# Shaping a nanobody against an HPt domain-containing protein

The starting design is a nanobody that sits against a largely helical surface of an HPt domain-containing protein from Azonexus. All structures and binding effects described here come from a predictive model, not from laboratory experiments.

Target sequence: MTTTPPFAIDKPAIMERLGGDREIYAMMIDIFLQDVEHNCRNLLAASLSGSAELLVREAHTVKGLLATMSDDHGAELALALEMQARQGVMDGAEAKAQGIVARINEVAAVLRVSER

Starting nanobody: EVQLVESGGGLVQPGGSLRLSCAASGFNILKNVMAWFRQAPGKEREGVSGIRPVLLSTYYADSVKGRFTISSDNAKNTVYLQMNSLRPEDTAVYYCARTENLGRDTIFNPSLYYWGKGTLVTVSS

Predicted complex (target, then binder):
């Protein structure tokens, strides 16, 4: 059985990037959570569309989303799918998109119970 | 006092490049959507590019995709627009703009924004 590293919030790293502003941190978490469903739906739709161009756009978007939370592992998954799509390779794209969606939802679940 | 100071406009030949800067003061760009709009003579102001710096997310009008790149330097409270492969139809006054409305569906709604003075970009032989 293979597992990915569990997501844990690295609040010090995030706060450093945000200049130490706790209001901006709380705002970032709220916006991330508001965007989750839309971005996950769009990524899955892109992976099933047959359009490499659309998949590049949506994978790039979710890569940025995961990077805002300093989830390097999640961002690497999204980057790999983005690069695959840039090469026009759509094989296995749906399965990879589902993995990224699962990661985004894992991050969201941790954030929903975390202290702001 | 809220201020947006654009710079970097000028005259450039077709195919050339310019980099616009927008130095913001009186507010934190991390709490805002920052955008560039442009207005050509006799035309309505149109959205060019936007960024939500807190989410590292960027947006582009179709007419500029692949040629223009928006970015931010959050420590300097500044956004940039790198304009490459410029065409005569890119000639316009370019406005930096900001809004506290962080909704993704409103990025290019001009009614939501506070505007800078603009900087003129002329693309001509």
């Amino acid at each position: 059985m293979t597992t990915t590293p569990p997501f844990a919030i690295d609040k010090p790293a995030i706060m450093e990037r945000l200049g130490g502003d706790r209001e901006i941190y709380a705002m970032m978490i709220d916006i991330f959570l508001q965007d989750v469903e839309h971005n996950c739906r769009n990524l899955l739709a892109a992976s099933l569309s047959g359009s490499a161009e659309l998949l590049v756009r949506e994978a790039h978007t979710v890569k940025g989303l995961l990077a805002t939370m300093s989830d390097d592992h999640g961002a690497e998954l999204a980057l790999a799918l983005e690069m695959q799509a840039r090469q026009g390779v759509m094989d296995g794209a749906e399965a990879k998109a589902q993995g990224i969606v699962a990661r985004i939802n894992e991050v969201a679940a941790v954030l929903r119970v975390s202290e702001r | 006092e809220v201020q947006l100071v654009e710079s970097g406009g000028g005259l450039v030949q077709p195919g050339g490049s310019l980099r616009l800067s927008c130095a913001a003061s009186g507010f934190n760009i991390l709490k805002n959507v920052m955008a560039w709009f442009r207005q050509a003579p006799g035309k309505e102001r149109e959205g060019v590019s936007g960024i939500r710096p807190v989410l590292l997310s960027t947006y582009y009008a179709d007419s500029v995709k692949g040629r223009f790149t928006i970015s931010s330097d959050n420590a300097k409270n500044t956004v940039y627009l790198q304009m490459n492969s410029l065409r005569p139809e890119d000639t316009a006054v370019y406005y930096c703009a900001r809004t506290e409305n962080l909704g993704r569906d409103t990025i290019f709604n001009p009614s939501l924004y506070y505007w800078g003075k603009g900087t003129l970009v002329t693309v001509s032989s």

Residues are numbered sequentially along each chain, not by an antibody scheme.

All three binding loops reach the target. In CDR1, Leu30 rests against target Ile24, while Lys31 forms a salt bridge with target Glu23 and lies along Ile24 and Met27. In CDR2, Val54 meets target Met27 and Met28, Leu55 meets target Ile31, and Arg52 pairs with target Asp35. In CDR3, Leu102 covers target Met27 and Ile31, while Arg104 pairs with target Asp35 and hydrogen-bonds to His38. Framework Lys65 lies near the similarly charged target Arg57.

Each candidate applies its swaps, always in the binder, to the best design so far and is compared with that design.

## Candidate 1

Q: What does Lys31→Arg + Ser57→Asp do?

A: It is predicted to boost binding greatly. In CDR1, Arg31 gives up lysine's contact with target Met27, keeps Glu23 and Ile24, and adds a salt bridge to Asp21. Its broad guanidinium group plausibly spans both acids better. In CDR2, Asp57 replaces an unengaged serine and sits near target Asp35, a seemingly unfavorable pairing. Neither swap is tested alone, and both carry forward.

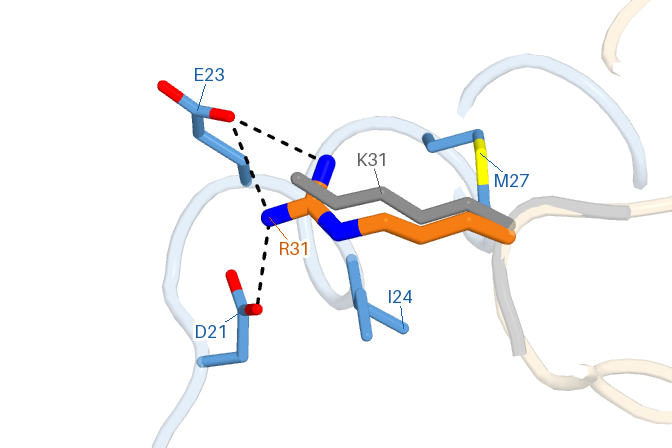
Lys31→Arg beside target Asp21, Glu23, Ile24 and Met27, with the old side chain gray, the new one orange and target residues blue. In every panel, a dashed line is a polar contact in that particular model; only those that persist from model to model count as bonds in the text.

## Candidate 2

Q: How does Arg52→Gln + Leu55→Arg + Leu102→Gln fare?

A: The modelled interface deteriorates sharply. The pose shifts, and Gln52 loses the salt bridge to target Asp35. Arg55 picks up that acid and keeps target Ile31, but abandons Met28, Phe32 and Leu65, which leucine had reached. Gln102 retains its neighbors, while binder Arg104 lets go of target His38. A replacement salt bridge and a few new contacts apparently cannot offset these losses, and the swaps are dropped.

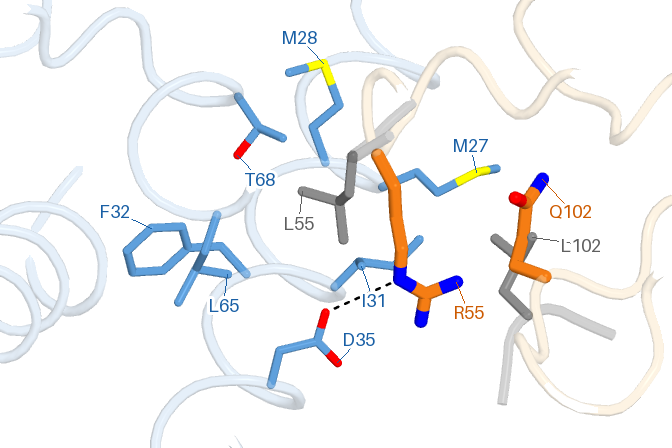
Leu55→Arg and Leu102→Gln with target Met27, Met28, Ile31, Phe32, Asp35 and Leu65.

## Candidate 3

Q: What follows from Val54→Leu + Arg104→Leu?

A: The pair is predicted to diminish binding and is discarded. Leu54 adds target Ile24 to valine's contacts, but neighboring Leu55 loses target Met28 and Phe32, perhaps through crowding. Leu104 still lies against target Asp35 and His38, yet its hydrocarbon side chain can form neither arginine's salt bridge nor its hydrogen bond.

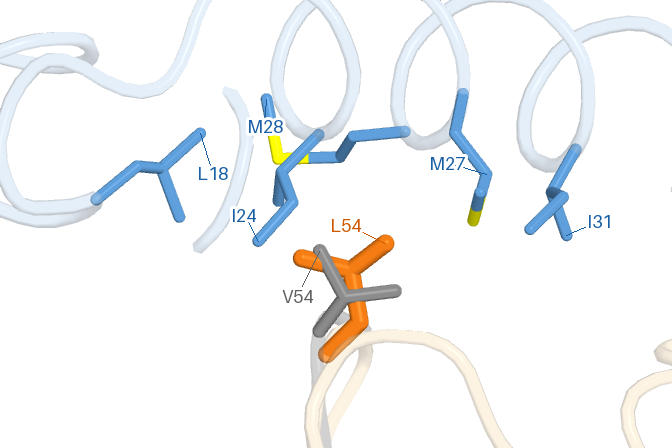
Val54→Leu among target Leu18, Ile24, Met27, Met28 and Ile31.

## Candidate 4

Q: What is the effect of Leu55→Met + Leu56→Gln + Leu102→Ile?

A: Predicted binding is essentially unchanged. Met55 keeps leucine's hydrophobic partners and also reaches target Thr68, with a backbone hydrogen bond. Gln56 loses only a glancing contact with that threonine, and Ile102 still covers target Met27 and Ile31. Preserving the nonpolar core probably explains the tolerance. With no clear gain, the swaps are not kept.

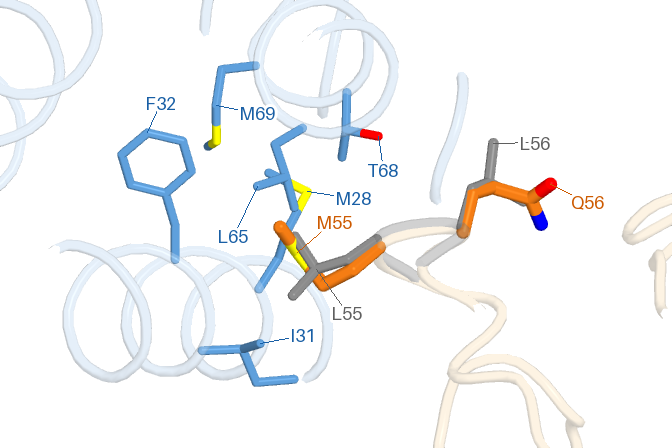
Leu55→Met and Leu56→Gln near target Met28, Ile31, Phe32, Leu65 and Thr68.

## Candidate 5

Q: How does the design respond to Arg52→Gly + Leu102→Arg + Arg104→Asn?

A: Predicted binding falls steeply, and the swaps are rejected. The nanobody cannot be placed reliably, so its new contacts are unknown. The swaps remove both arginines that paired with target Asp35 and put a charge where leucine covered target Met27 and Ile31. Any of these could contribute.

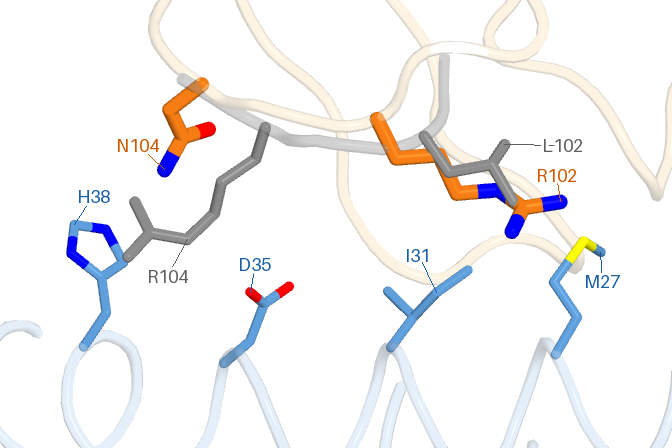
Arg104→Asn and Leu102→Arg, laid onto the earlier design's pose, with target Met27, Ile31, Asp35 and His38.

## Candidate 6

Q: What happens with Arg31→Tyr + Leu56→Phe?

A: The modelled interface deteriorates badly, leaving no trustworthy pose. Tyrosine lacks the positive charge that paired with target Asp21 and Glu23, a likely cost. Phenylalanine also adds bulk where binder Leu56 only brushed target Thr68. Neither swap is retained.

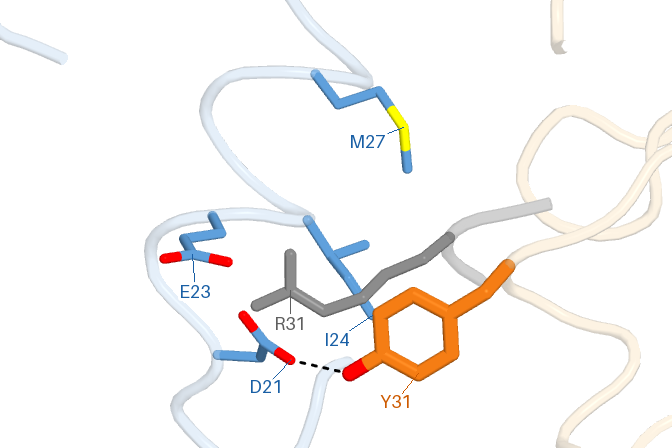
Arg31→Tyr beside target Asp21, Glu23, Ile24 and Met27.

## Candidate 7

Q: What comes of Asn32→His + Val33→Thr + Asn109→Asp?

A: The modelled interface improves, and all three swaps carry forward. None of these CDR1 and CDR3 positions holds a steady contact with the target, before or after. Elsewhere, binder Asp57 now rests against target Leu65. An effect on loop shape is possible, but the contacts do not clearly explain the gain.

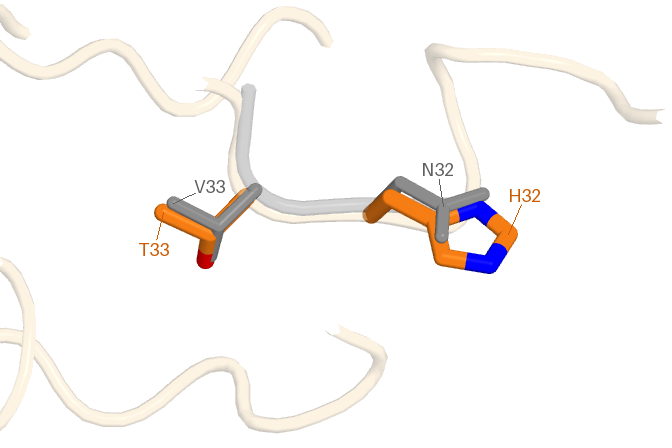
Asn32→His and Val33→Thr, with no target residue close enough to be drawn.

## Candidate 8

Q: How does Val54→Thr + Leu55→Ile + Arg104→Lys compare?

A: These swaps are predicted to diminish binding severely and are dropped. No dependable pose emerges, although each looks conservative. Threonine brings a hydroxyl to the position facing target Met27 and Met28. Isoleucine branches closer to the backbone than the leucine that met target Met28, Ile31 and Leu65. Lysine keeps the charge but may not engage target Asp35 and His38 as arginine does.

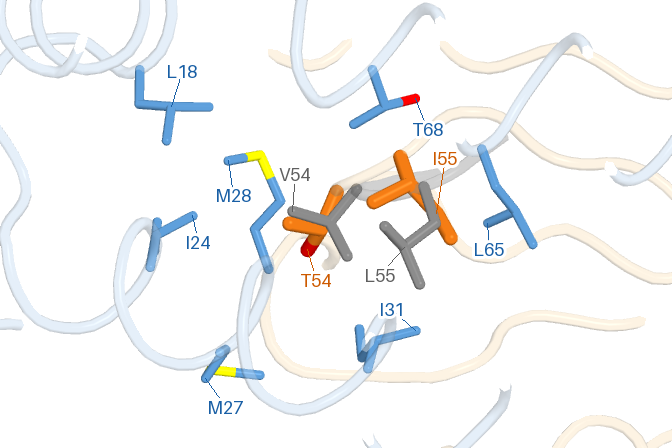
Leu55→Ile and Val54→Thr with target Ile24, Met27, Met28, Ile31 and Leu65.

## Candidate 9

Q: What does Asn28→Phe + Leu30→Trp + Leu102→Tyr do?

A: Predicted binding drops sharply, and the nanobody's placement becomes uncertain. Binder Asn28 had only grazed target Ile24, Leu30 had fitted against target Leu18 and Ile24, and Leu102 against target Met27 and Ile31. Large, rigid rings may not fit where the leucines did. The swaps are set aside.

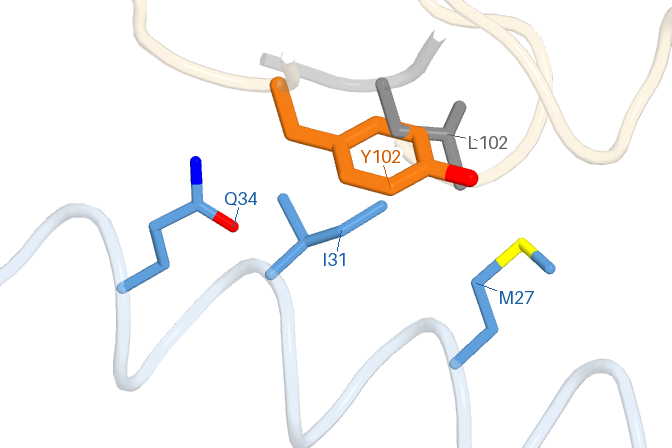
Leu102→Tyr near target Met27, Ile31 and Gln34.

## Candidate 10

Q: What is the result of Asn28→Arg + Leu30→Lys + Leu102→Phe?

A: A large loss of binding is predicted, with no credible pose. Arg28 and Lys30 bring charges to positions that faced the nonpolar target Ile24, and Phe102 again puts a ring in place of leucine. Either kind of mismatch could matter, and none of the swaps is kept.

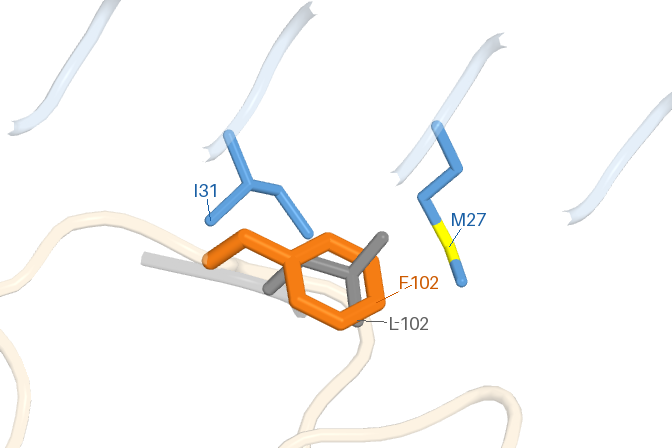
Leu102→Phe beside target Met27 and Ile31.

## Candidate 11

Q: How does Leu55→Ile + Leu56→Met + Leu102→Asp turn out?

A: The modelled interface deteriorates greatly, so the swaps are discarded. Ile55 keeps target Ile31 and gains Thr68, including a backbone hydrogen bond, but loses Met28 and Leu65. Met56 moves to target Ala67. Short, charged Asp102 leaves target Met27 and scarcely reaches Ile31. Binder Asp57 and Lys65 also lose their packing. The new peripheral contacts seem a poor trade for coverage of the hydrophobic center.

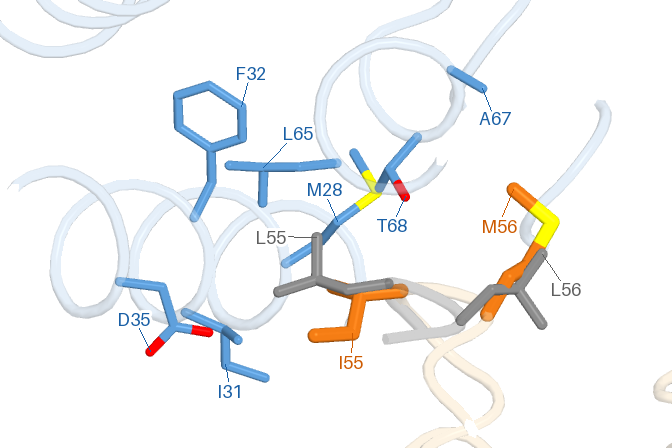
Leu55→Ile and Leu56→Met with target Met28, Ile31, Leu65, Ala67 and Thr68.

## Candidate 12

Q: What follows from Arg52→Asp + Val54→Tyr + Leu55→Val?

A: This CDR2 combination is predicted to diminish binding drastically and is rejected. With no reliable pose, the causes can only be inferred. Asp52 reverses the charge that paired with target Asp35, Tyr54 is much bulkier than the valine against target Met27 and Met28, and Val55 has less reach than leucine.

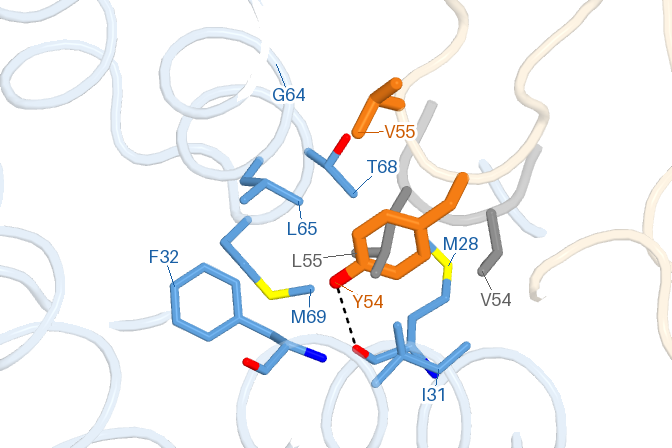
Val54→Tyr and Leu55→Val near target Met28, Ile31, Phe32, Leu65 and Thr68.

## Candidate 13

Q: What happens with Leu30→Lys + Val54→Thr + Leu102→Met?

A: Predicted binding is far weaker, and no convincing pose is found. Lys30 and Thr54 add polarity at positions that faced target Leu18, Ile24, Met27 and Met28, probably a poor match for that greasy surface. Met102 stays nonpolar but changes shape, and its share of the loss is unknown. The swaps are dropped.

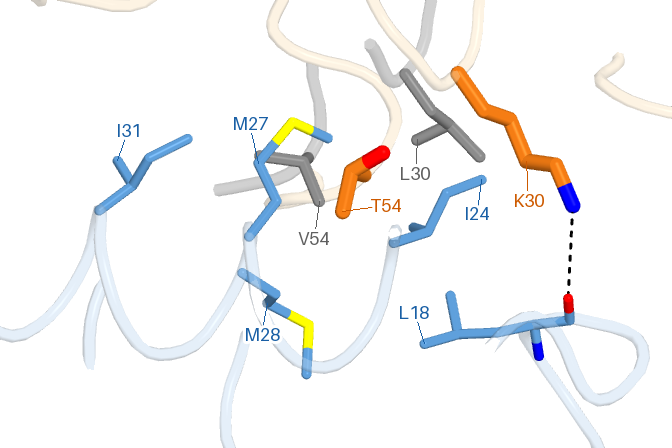
Val54→Thr and Leu30→Lys among target Leu18, Ile24, Met27, Met28 and Ile31.

## Candidate 14

Q: How does Leu55→Met + Arg104→Leu fare?

A: The modelled interface deteriorates, and the pair is not kept. Met55 holds target Met28 and Ile31 and trades Leu65 for Phe32, while binder Asp57 also loses target Leu65. Leu104 still touches target His38 but forfeits the hydrogen bond and all contact with Asp35. Since Met55 was tolerated in candidate 4 and Leu104 also featured in candidate 3's decline, the missing arginine is the likelier cause.

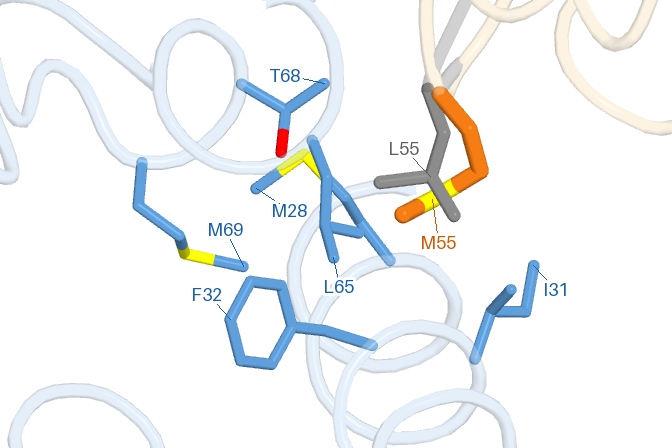
Leu55→Met with target Met28, Ile31, Phe32 and Leu65.

## Candidate 15

Q: What is the effect of Asn28→Val + Leu30→Ile + Asp57→Ile?

A: Predicted binding declines steeply, leaving the pose unresolved, and the swaps are discarded. The earlier contacts offer little explanation: Ile30 remains nonpolar for target Leu18 and Ile24, and Ile57 removes a negative charge near target Asp35. All three newcomers branch close to the backbone, which might disturb the loops.

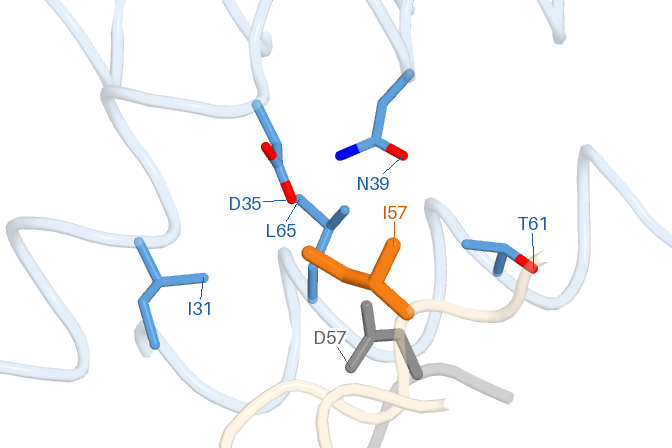
Asp57→Ile near target Ile31, Asp35, Asn39, Thr61 and Leu65.

## Candidate 16

Q: What comes of Thr99→Ser + Gly103→Arg?

A: These CDR3 swaps are predicted to boost binding, and both carry forward. Position 99 has no steady target contact with either side chain, and Arg103 just grazes target Gln34, where glycine made no lasting contact. So light a touch hardly explains the gain. Replacing flexible glycine might steady the loop between Leu102 and Arg104, but neither swap is tested alone.

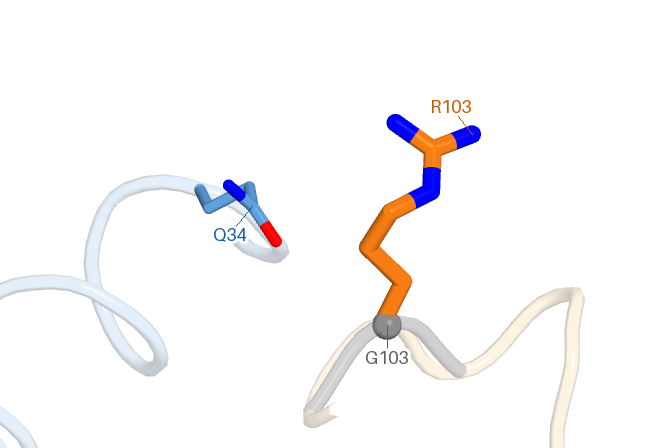
Gly103→Arg beside target Gln34.

## Candidate 17

Q: How does the design respond to Arg31→Val + Leu102→Met?

A: The modelled interface deteriorates severely, with no dependable placement, and the pair is rejected. Valine cannot form the salt bridges to target Asp21 and Glu23, echoing tyrosine in candidate 6. Methionine may also cover target Met27 and Ile31 less well than leucine, so the cause remains ambiguous.

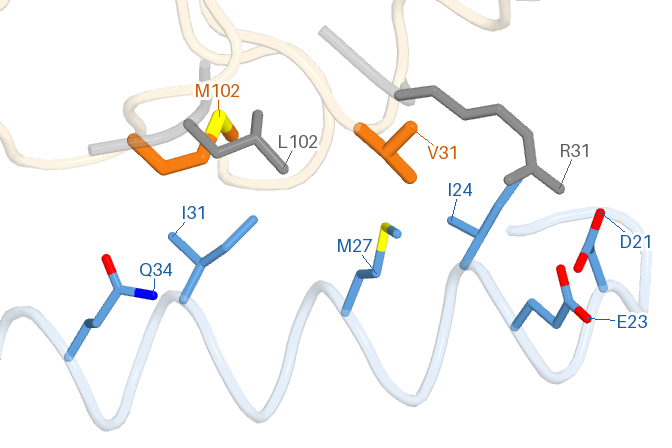
Arg31→Val and Leu102→Met with target Asp21, Glu23, Ile24, Met27, Ile31 and Gln34.

## The best design overall

Candidate 16 is the best design, with a confidently modelled interface and far better predicted binding than the start. It carries Lys31→Arg + Asn32→His + Val33→Thr + Ser57→Asp + Thr99→Ser + Gly103→Arg + Asn109→Asp.

Final nanobody: EVQLVESGGGLVQPGGSLRLSCAASGFNILRHTMAWFRQAPGKEREGVSGIRPVLLDTYYADSVKGRFTISSDNAKNTVYLQMNSLRPEDTAVYYCARSENLRRDTIFDPSLYYWGKGTLVTVSS

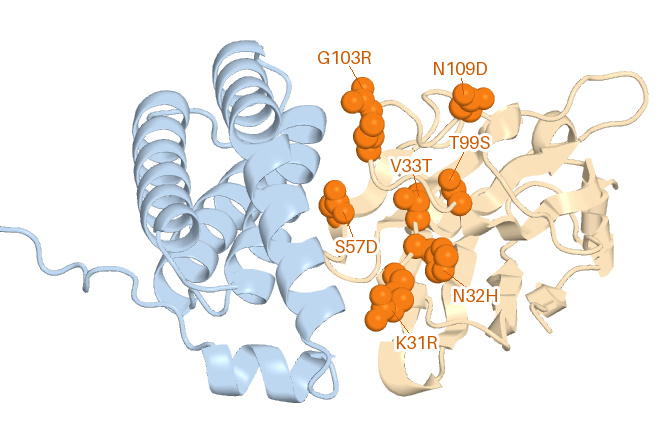
The whole final complex, with the target pale blue, the binder pale orange and side chains that differ from the start as orange spheres.

## What this target wants

The predictions favor a hydrophobic center flanked by arginines, though every swap was tested in combination, so single-position preferences are inferences.

In the center, the favored side chains are nonpolar and of moderate size. Binder Leu30 covers target Leu18 and Ile24, Val54 meets target Met27 and Met28, and Leu102 covers target Met27 and Ile31. Leu55 nestles among target Met28, Ile31, Phe32 and Leu65, and its backbone hydrogen-bonds to Thr68. Met55 and Ile102 appear tolerable in the one combination that includes both.

On the flanks, binder Arg31 bridges target Asp21 and Glu23, while Arg52 and Arg104 converge on target Asp35, with Arg104 also hydrogen-bonding to His38. Nearby like charges need not rule a design out: the best one keeps binder Asp57 near target Asp35, Lys65 near target Arg57 and Arg104 near target Arg41.

The predictions argue against replacing those three arginines, putting charged, polar or aromatic side chains at the central positions, or using isoleucine or valine at binder position 55. They favor keeping this core intact while varying nearby loop positions that make little or no contact with the target.